The target was MlaB, a STAS-domain component of the Mla ABC-type transporter from Aquimonas.

Target sequence: MSKAEPALRARFEAGVLQLQGRLGVDEAAQLLAETTQHAAGLQRIDLGALDDIDSAGVACLHLLQRQARAAGRTLVLQPVSPRYRAICIAHRLSID

Starting nanobody, numbered sequentially along the chain: QVQLVESGGGLVQAGDSLRLSCAASGRSFSTADMGWFRQAPGKERERVASIDGGSGKIDYADSVKGRFTISRDNAKRTLYLQMNTLKPEDTAVYYCAAPVSSLLEYWGQGTQVTVSS

Backbone model:
Amino acid sequence: MSKAEPALRARFEAGVLQLQGRLGVDEAAQLLAETTQHAAGLQRIDLGALDDIDSAGVACLHLLQRQARAAGRTLVLQPVSPRYRAICIAHRLSID
Amino acid sequence: QVQLVESGGGLVQAGDSLRLSCAASGRSFSTADMGWFRQAPGKERERVASIDGGSGKIDYADSVKGRFTISRDNAKRTLYLQMNTLKPEDTAVYYCAAPVSSLLEYWGQGTQVTVSS
């Protein structure tokens, strides 16, 4: 049945986490908690359907990349939007 | 971790039947909400059938009611979709999905069903 429009939806398929909607502070906290428990083997985050992101969302994605690197894995974020890039530049974060 | 793998698709003629299977690995299969979805070329992905993990309540899209039957075998950790009286408009990639929260859902890679007239 239809429900209130969620700000963020995440689909996990074959090592890829596809994000749709908006990734802000509330969504970032939930995403971090759930990817720790459910997205083992995460290799790529697909940002192509992400409509909006703020600095909390960018920080969340950057943290996930650092966590993967610490575990000996590479987590790819693609595609990188102009807004994502602008936020990274404004906060002096790398766009790996 | 949850992994879903669909099988059973193929090329059939209108009026034929097919049975799709979705093998699930990971925790809590018997209590998970699960469903079948399909996406025809150029169309949005639509829900075909679902089964509620707690109550076992089953819902079908109007377009498949009376022709398709969803079922679950917890011992084999497998979700099924029996598709009878297939029509060309049923042609699509069929996906098995399991939402684990309001945010996160797991999807299989899909199995192609093609119904020729």

All structures and binding outcomes here came from computed predictions, not measurements.

The first design, L104W+E105Q, was expected to hurt binding. In the starting nanobody's CDR3, Leu104 rested against target Ala10 and Glu34, while Glu105 lay along target Arg11 and made backbone hydrogen bonds with Ala10 and Phe12. The variant could not be placed reliably, so either the bulky indole or the loss of negative charge beside Arg11 could have been responsible.

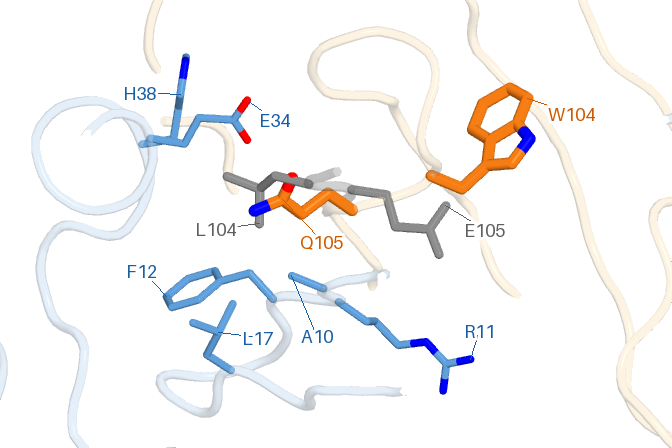
L104W+E105Q laid onto the earlier pose near target Ala10, Arg11 and Glu34, with old side chains gray, new ones orange and target residues blue. Dashes in these pictures mark polar contacts in a single prediction; some don't hold up in repeat predictions, and the text doesn't count them.

Y106R was computed to be unfavorable. Binder Tyr106, in CDR3, had contacted target Phe12 and His38 and hydrogen-bonded to the His38 backbone. With arginine, no dependable pose emerged, suggesting that a flexible, charged chain was a poor substitute for a ring between these aromatic neighbors.

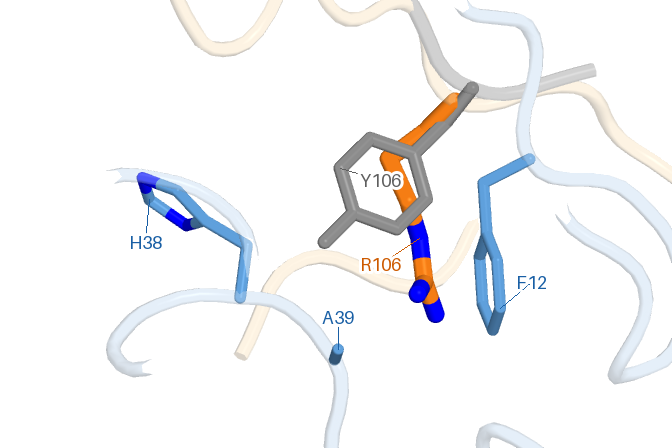
Y106R with target Phe12, His38 and Ala39.

For S101T+S102P, the predicted effect was negative. In CDR3, Ser101 had hydrogen-bonded to target Glu34, and Ser102 had only grazed target Leu8 and Gln30. A branched residue followed by proline may have constrained the loop awkwardly, but the binding mode was uncertain and the two effects could not be separated.

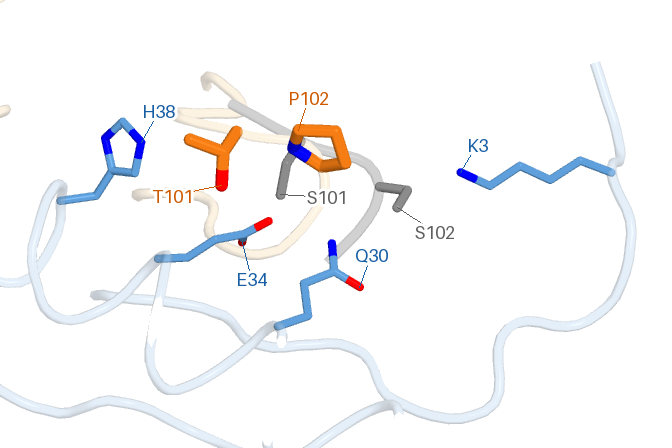
S101T+S102P laid onto the earlier pose, near target Gln30, Glu34 and His38.

S102A+L104E was expected to hurt. Alanine removed a hydroxyl from a marginal binder position, while glutamate put a negative charge where leucine had met target Ala10 and Glu34. Repulsion from Glu34 was plausible, though there was no trustworthy pose to confirm it. The starting nanobody remained the best design so far.

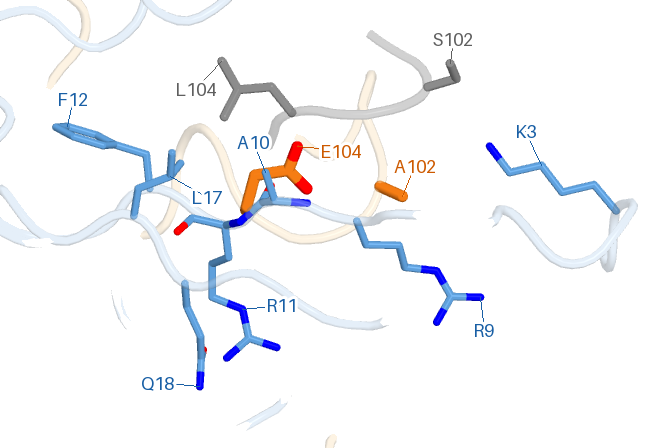
S102A+L104E laid onto the earlier pose, near target Ala10, Phe12 and Leu17.

L104I+Y106F was computed to be favorable and became the best design so far. Binder Ile104 left target Ala10 to sit among Leu17, Leu31, Glu34 and Thr35, its backbone hydrogen-bonding to Glu34. Binder Phe106 gave up tyrosine's hydrogen bond but kept target Phe12 and His38 and added Ala39.

Nearby, binder Val2 gained a backbone hydrogen bond with target His38. Binder Leu103 traded its backbone bond to target Ala10 for one to Glu34, and binder Glu105 lost its packing against target Arg11. This design alone could not show which mutation deserved the credit.

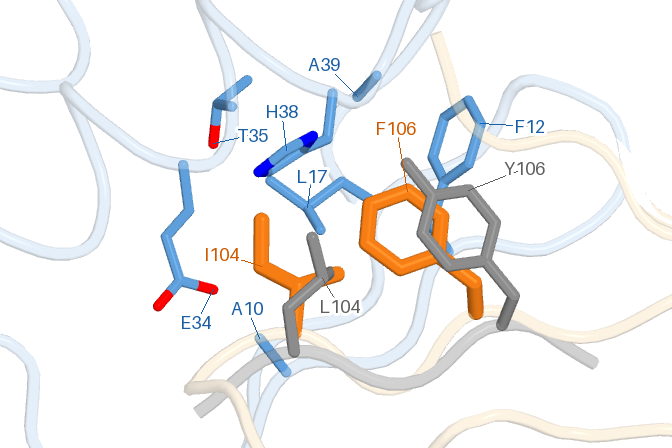
L104I+Y106F with target Phe12, Leu17, Glu34, Thr35, His38 and Ala39.

On that background, S102P+I104L had a positive predicted effect. The restored binder Leu104 returned to target Ala10 and Glu34, and Pro102 brushed target Pro6 where serine had brushed Glu34. Binder Gln1 gained hydrogen bonds to the target backbone at Ala39 and Ala40, binder Val100 settled against target His38, and Leu103 lost its bond to target Glu34. Proline may have steadied the loop, or the leucine may have accounted for the whole gain. The best design so far now carried S102P+Y106F.

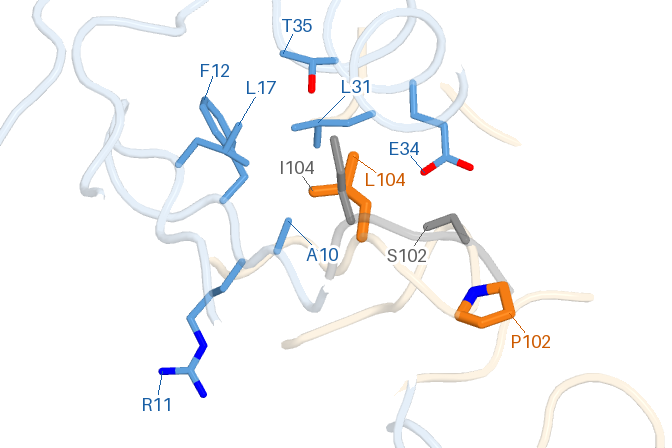
S102P+I104L with target Ala10, Leu17, Leu31 and Glu34.

S50L+L104P was expected to hurt badly. Ser50, in CDR2, had no consistent contact with the target, whereas binder Leu104 covered target Ala10 and Glu34. No reliable complex was predicted. Proline lacks a backbone NH and may have distorted the stretch of CDR3 paired with the target's strand, although an indirect effect of Leu50 remained possible.

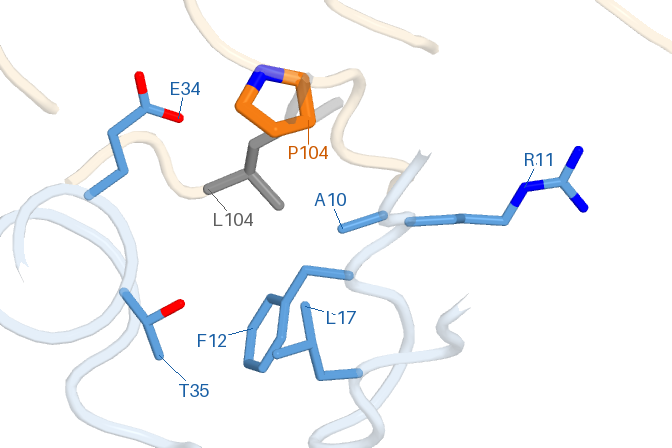
L104P laid onto the earlier pose, near target Ala10, Phe12 and Glu34.

L103M was computed to be favorable and was carried forward, giving S102P+L103M+Y106F as the best design so far. Like the leucine before it, Met103 in CDR3 nestled against target Leu8, Gln30 and Leu31 and made a backbone hydrogen bond with Ala10. The unchanged contacts did not explain the gain. Perhaps the unbranched, flexible methionine fitted more comfortably between the target's strand and helix.

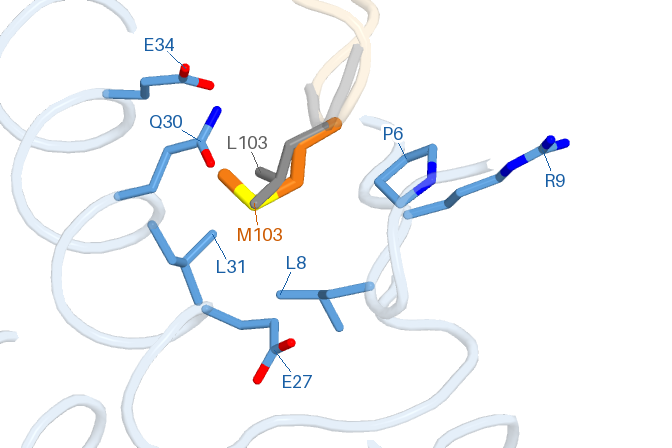
L103M with target Leu8, Gln30 and Leu31.

The predicted effect of M103Y+L104I was strongly negative. Binder Tyr103 kept methionine's partners and reached target Glu27 and Glu34, while Ile104 moved from target Ala10 toward Leu17, Leu31 and Thr35. Both hydrogen-bonded to Glu34 through their backbones. Binder Ser101 also packed against that glutamate, but Glu105 came away from target Arg11. Touching more of the helix evidently did not ensure a better fit.

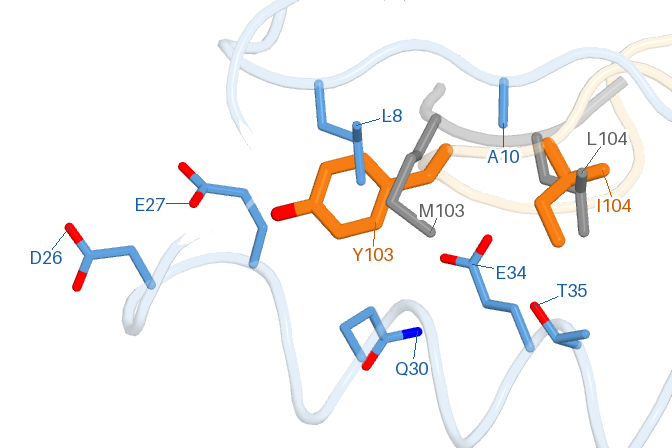
M103Y+L104I with target Leu8, Ala10, Glu27, Gln30, Glu34 and Thr35.

S28H+P102G was computed to be highly unfavorable. Position 28, in CDR1, made no lasting target contact with either side chain, and binder Gly102 skimmed target Pro6 just as proline had. The nanobody nevertheless took a different pose. Glycine may have loosened CDR3, but the local contacts offered no explanation.

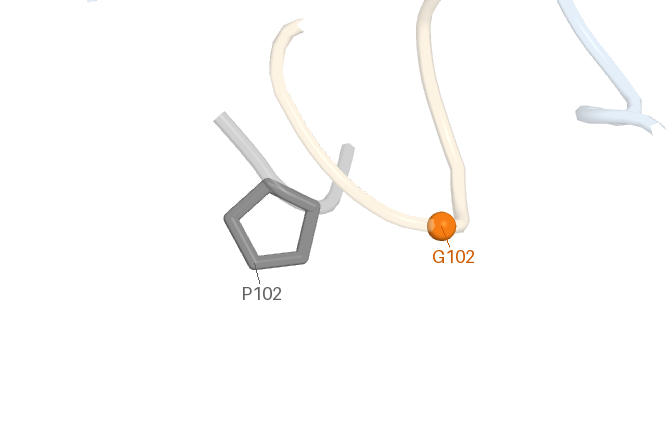
P102G with the old binder laid onto the new pose and no target residue close enough to draw.

P102R+L104F was expected to hurt. Binder Arg102 replaced a glancing contact at target Pro6 with a hydrogen bond to the Ala4 backbone. Phe104 retained target Ala10 and Glu34 and spread onto Phe12, Leu17, Leu31 and Thr35, while binder Met103 reached target Glu27. The cost of accommodating the ring, or of losing proline's rigidity, may have outweighed these additions.

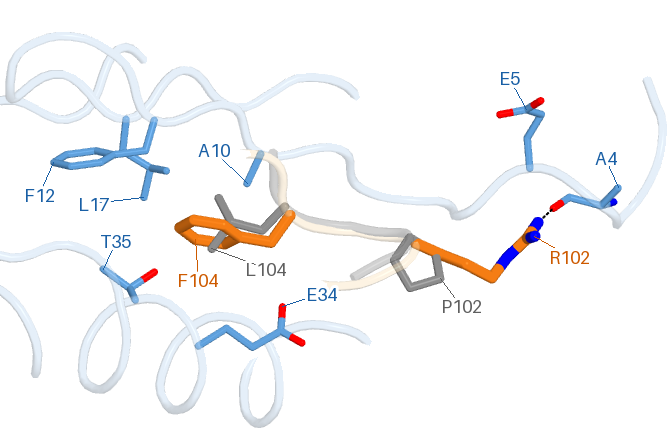
P102R+L104F with target Ala4, Ala10, Phe12, Leu17 and Glu34.

I58P+M103Y had a large negative predicted effect. Position 58, in CDR2, had no steady hold on the target before or after. Binder Tyr103 kept methionine's contacts, added target Pro6 and hydrogen-bonded to the backbones of Gln30 and Leu31, but binder Val100 lost target His38. The larger ring may have shifted the loop, and proline could have separately disturbed the nanobody's fold.

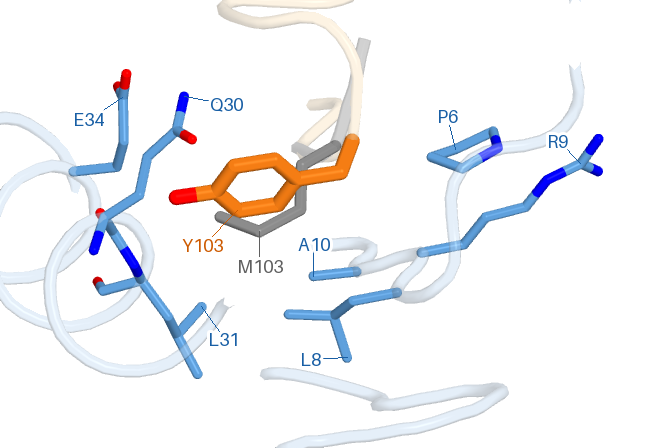
M103Y with target Pro6, Leu8, Gln30 and Leu31.

F106S was expected to hurt considerably. Where the binder's ring had lain against target Phe12, His38 and Ala39, serine scarcely reached Phe12. Binder Leu104 picked up contact with His38, but Val2 lost its backbone bond to that target residue. A small polar side chain apparently could not fill the site.

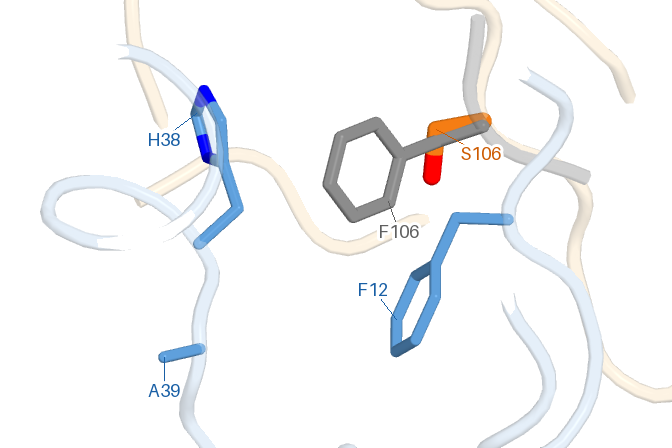
F106S with target Phe12, His38 and Ala39.

L104I on its own was computed to be strongly unfavorable. Isoleucine again exchanged target Ala10 for Leu17, Leu31 and Thr35, with a backbone bond to Glu34. Binder Met103 followed it toward the helix, gaining target Glu27 and a bond to Glu34 while losing its backbone bond with Ala10, and binder Val100 lost target His38. Branching next to the backbone may have pulled CDR3 off its preferred seat. This suggested that Y106F had driven the earlier gain from L104I+Y106F, although the neighboring residues had since changed.

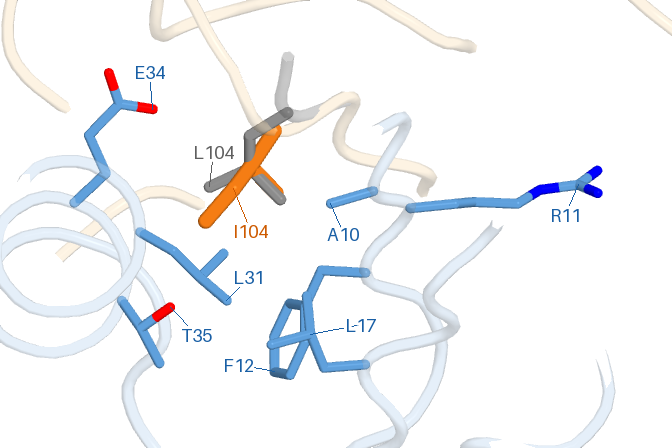
L104I with target Ala10, Leu17, Leu31, Glu34 and Thr35.

For M103Y alone, the predicted effect was sharply negative. Binder Tyr103 kept target Leu8, Gln30 and the backbone bond with Ala10, and added Pro6, but it hydrogen-bonded to the Leu31 backbone instead of packing against that residue. Since every Tyr103 design fared poorly, with or without Leu31 packing, the ring's bulk and rigidity seemed the likelier problem.

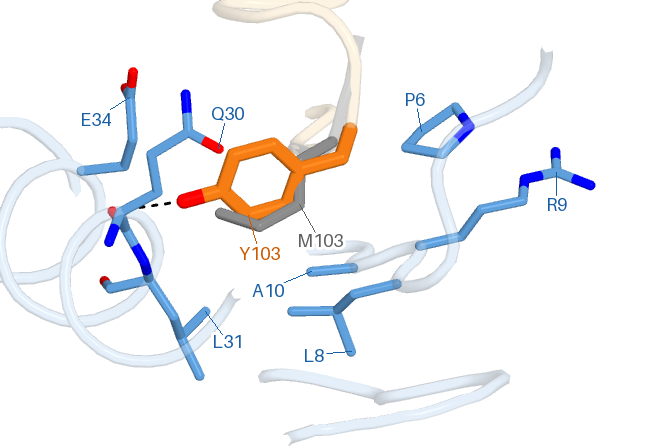
M103Y with target Pro6, Leu8, Ala10, Gln30 and Leu31.

The reversion F106Y was expected to hurt substantially. Binder Tyr106 still met target Phe12 and His38 and hydrogen-bonded to the latter, but no longer contacted Ala39. At the binder's N-terminus, Gln1 lost its packing against target Ala40, and Val2 lost both its packing and its backbone bond with target His38. The hydroxyl appeared to compete with the N-terminus for this end of the helix.

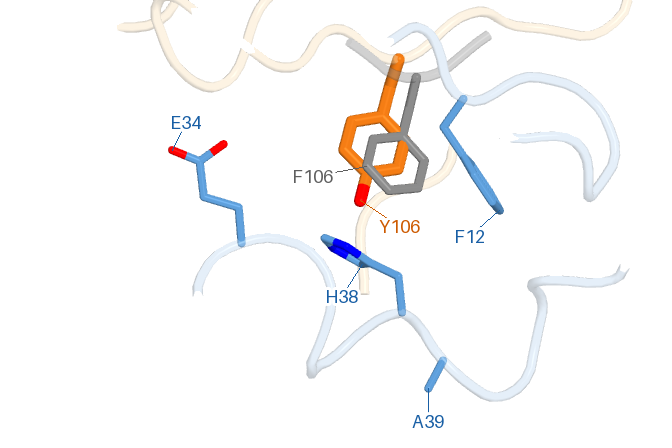
F106Y with target Phe12, Glu34, His38 and Ala39.

M103L+F106Y was computed to be very unfavorable. Binder Leu103 kept methionine's partners and added target Glu34, while Tyr106 dropped target Ala39 and hydrogen-bonded to the His38 backbone. Binder Val2 again lost its hold on target His38. The result agreed with the single mutations, which had favored methionine and phenylalanine at these positions.

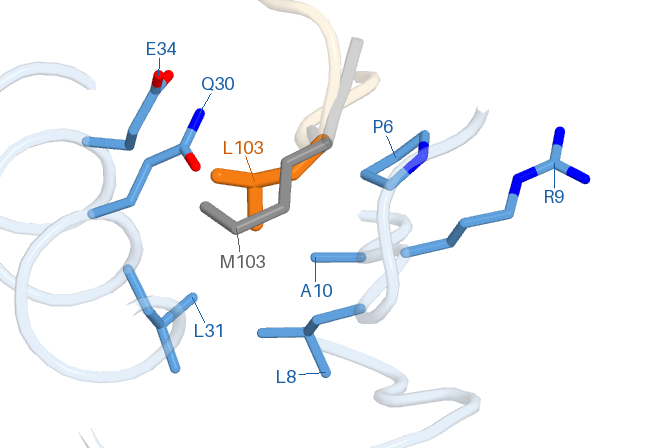
M103L with target Leu8, Ala10, Gln30, Leu31 and Glu34.

The best design overall carried S102P+L103M+Y106F. It was computed to be far more favorable than the starting nanobody, with moderate confidence in its predicted interface.

Final sequence: QVQLVESGGGLVQAGDSLRLSCAASGRSFSTADMGWFRQAPGKERERVASIDGGSGKIDYADSVKGRFTISRDNAKRTLYLQMNTLKPEDTAVYYCAAPVSPMLEFWGQGTQVTVSS

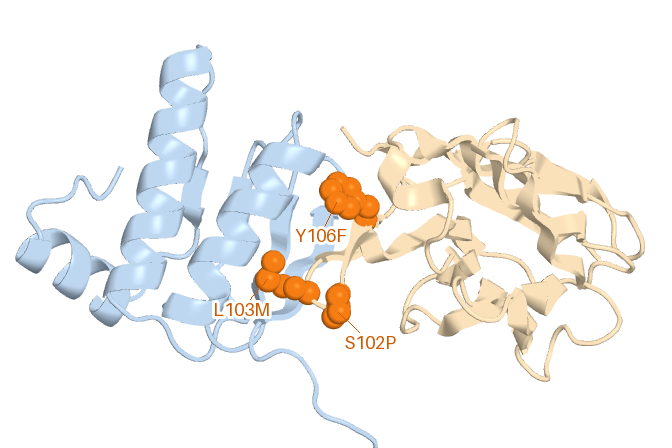
The whole final complex, with the target pale blue, the binder pale orange and the side chains of S102P+L103M+Y106F as orange spheres.

The predictions favored a binder that paired its backbone with the target's strand, through Met103 and Glu105 to target Ala10 and through Glu105 and framework Trp107 to target Phe12. Around that pairing, they favored closely fitted hydrophobic side chains: flexible methionine at 103 against target Leu8, Gln30 and Leu31, leucine at 104 against target Ala10 and Glu34, and phenylalanine at 106 against target Phe12, His38 and Ala39. A ring without a hydroxyl at 106 also seemed to let binder Val2 engage target His38.

The supporting binder residues were less well tested. Val100 lay against target His38, Ser101 hydrogen-bonded to target Glu34, and framework Arg45 formed a salt bridge with target Glu13 despite the nearby positive charge of Arg11. Proline at binder position 102 was retained, but its contribution was never isolated.

The predictions disfavored tyrosine at binder position 103, isoleucine at 104, and arginine, serine or tyrosine at 106. Aromatic residues, glutamate and proline at 104 also fared poorly, though only ever alongside another mutation. Extra contacts with the target's helix often accompanied a worse outcome, so the models favored preserving the strand pairing and the hold on target His38 over simply touching more surface.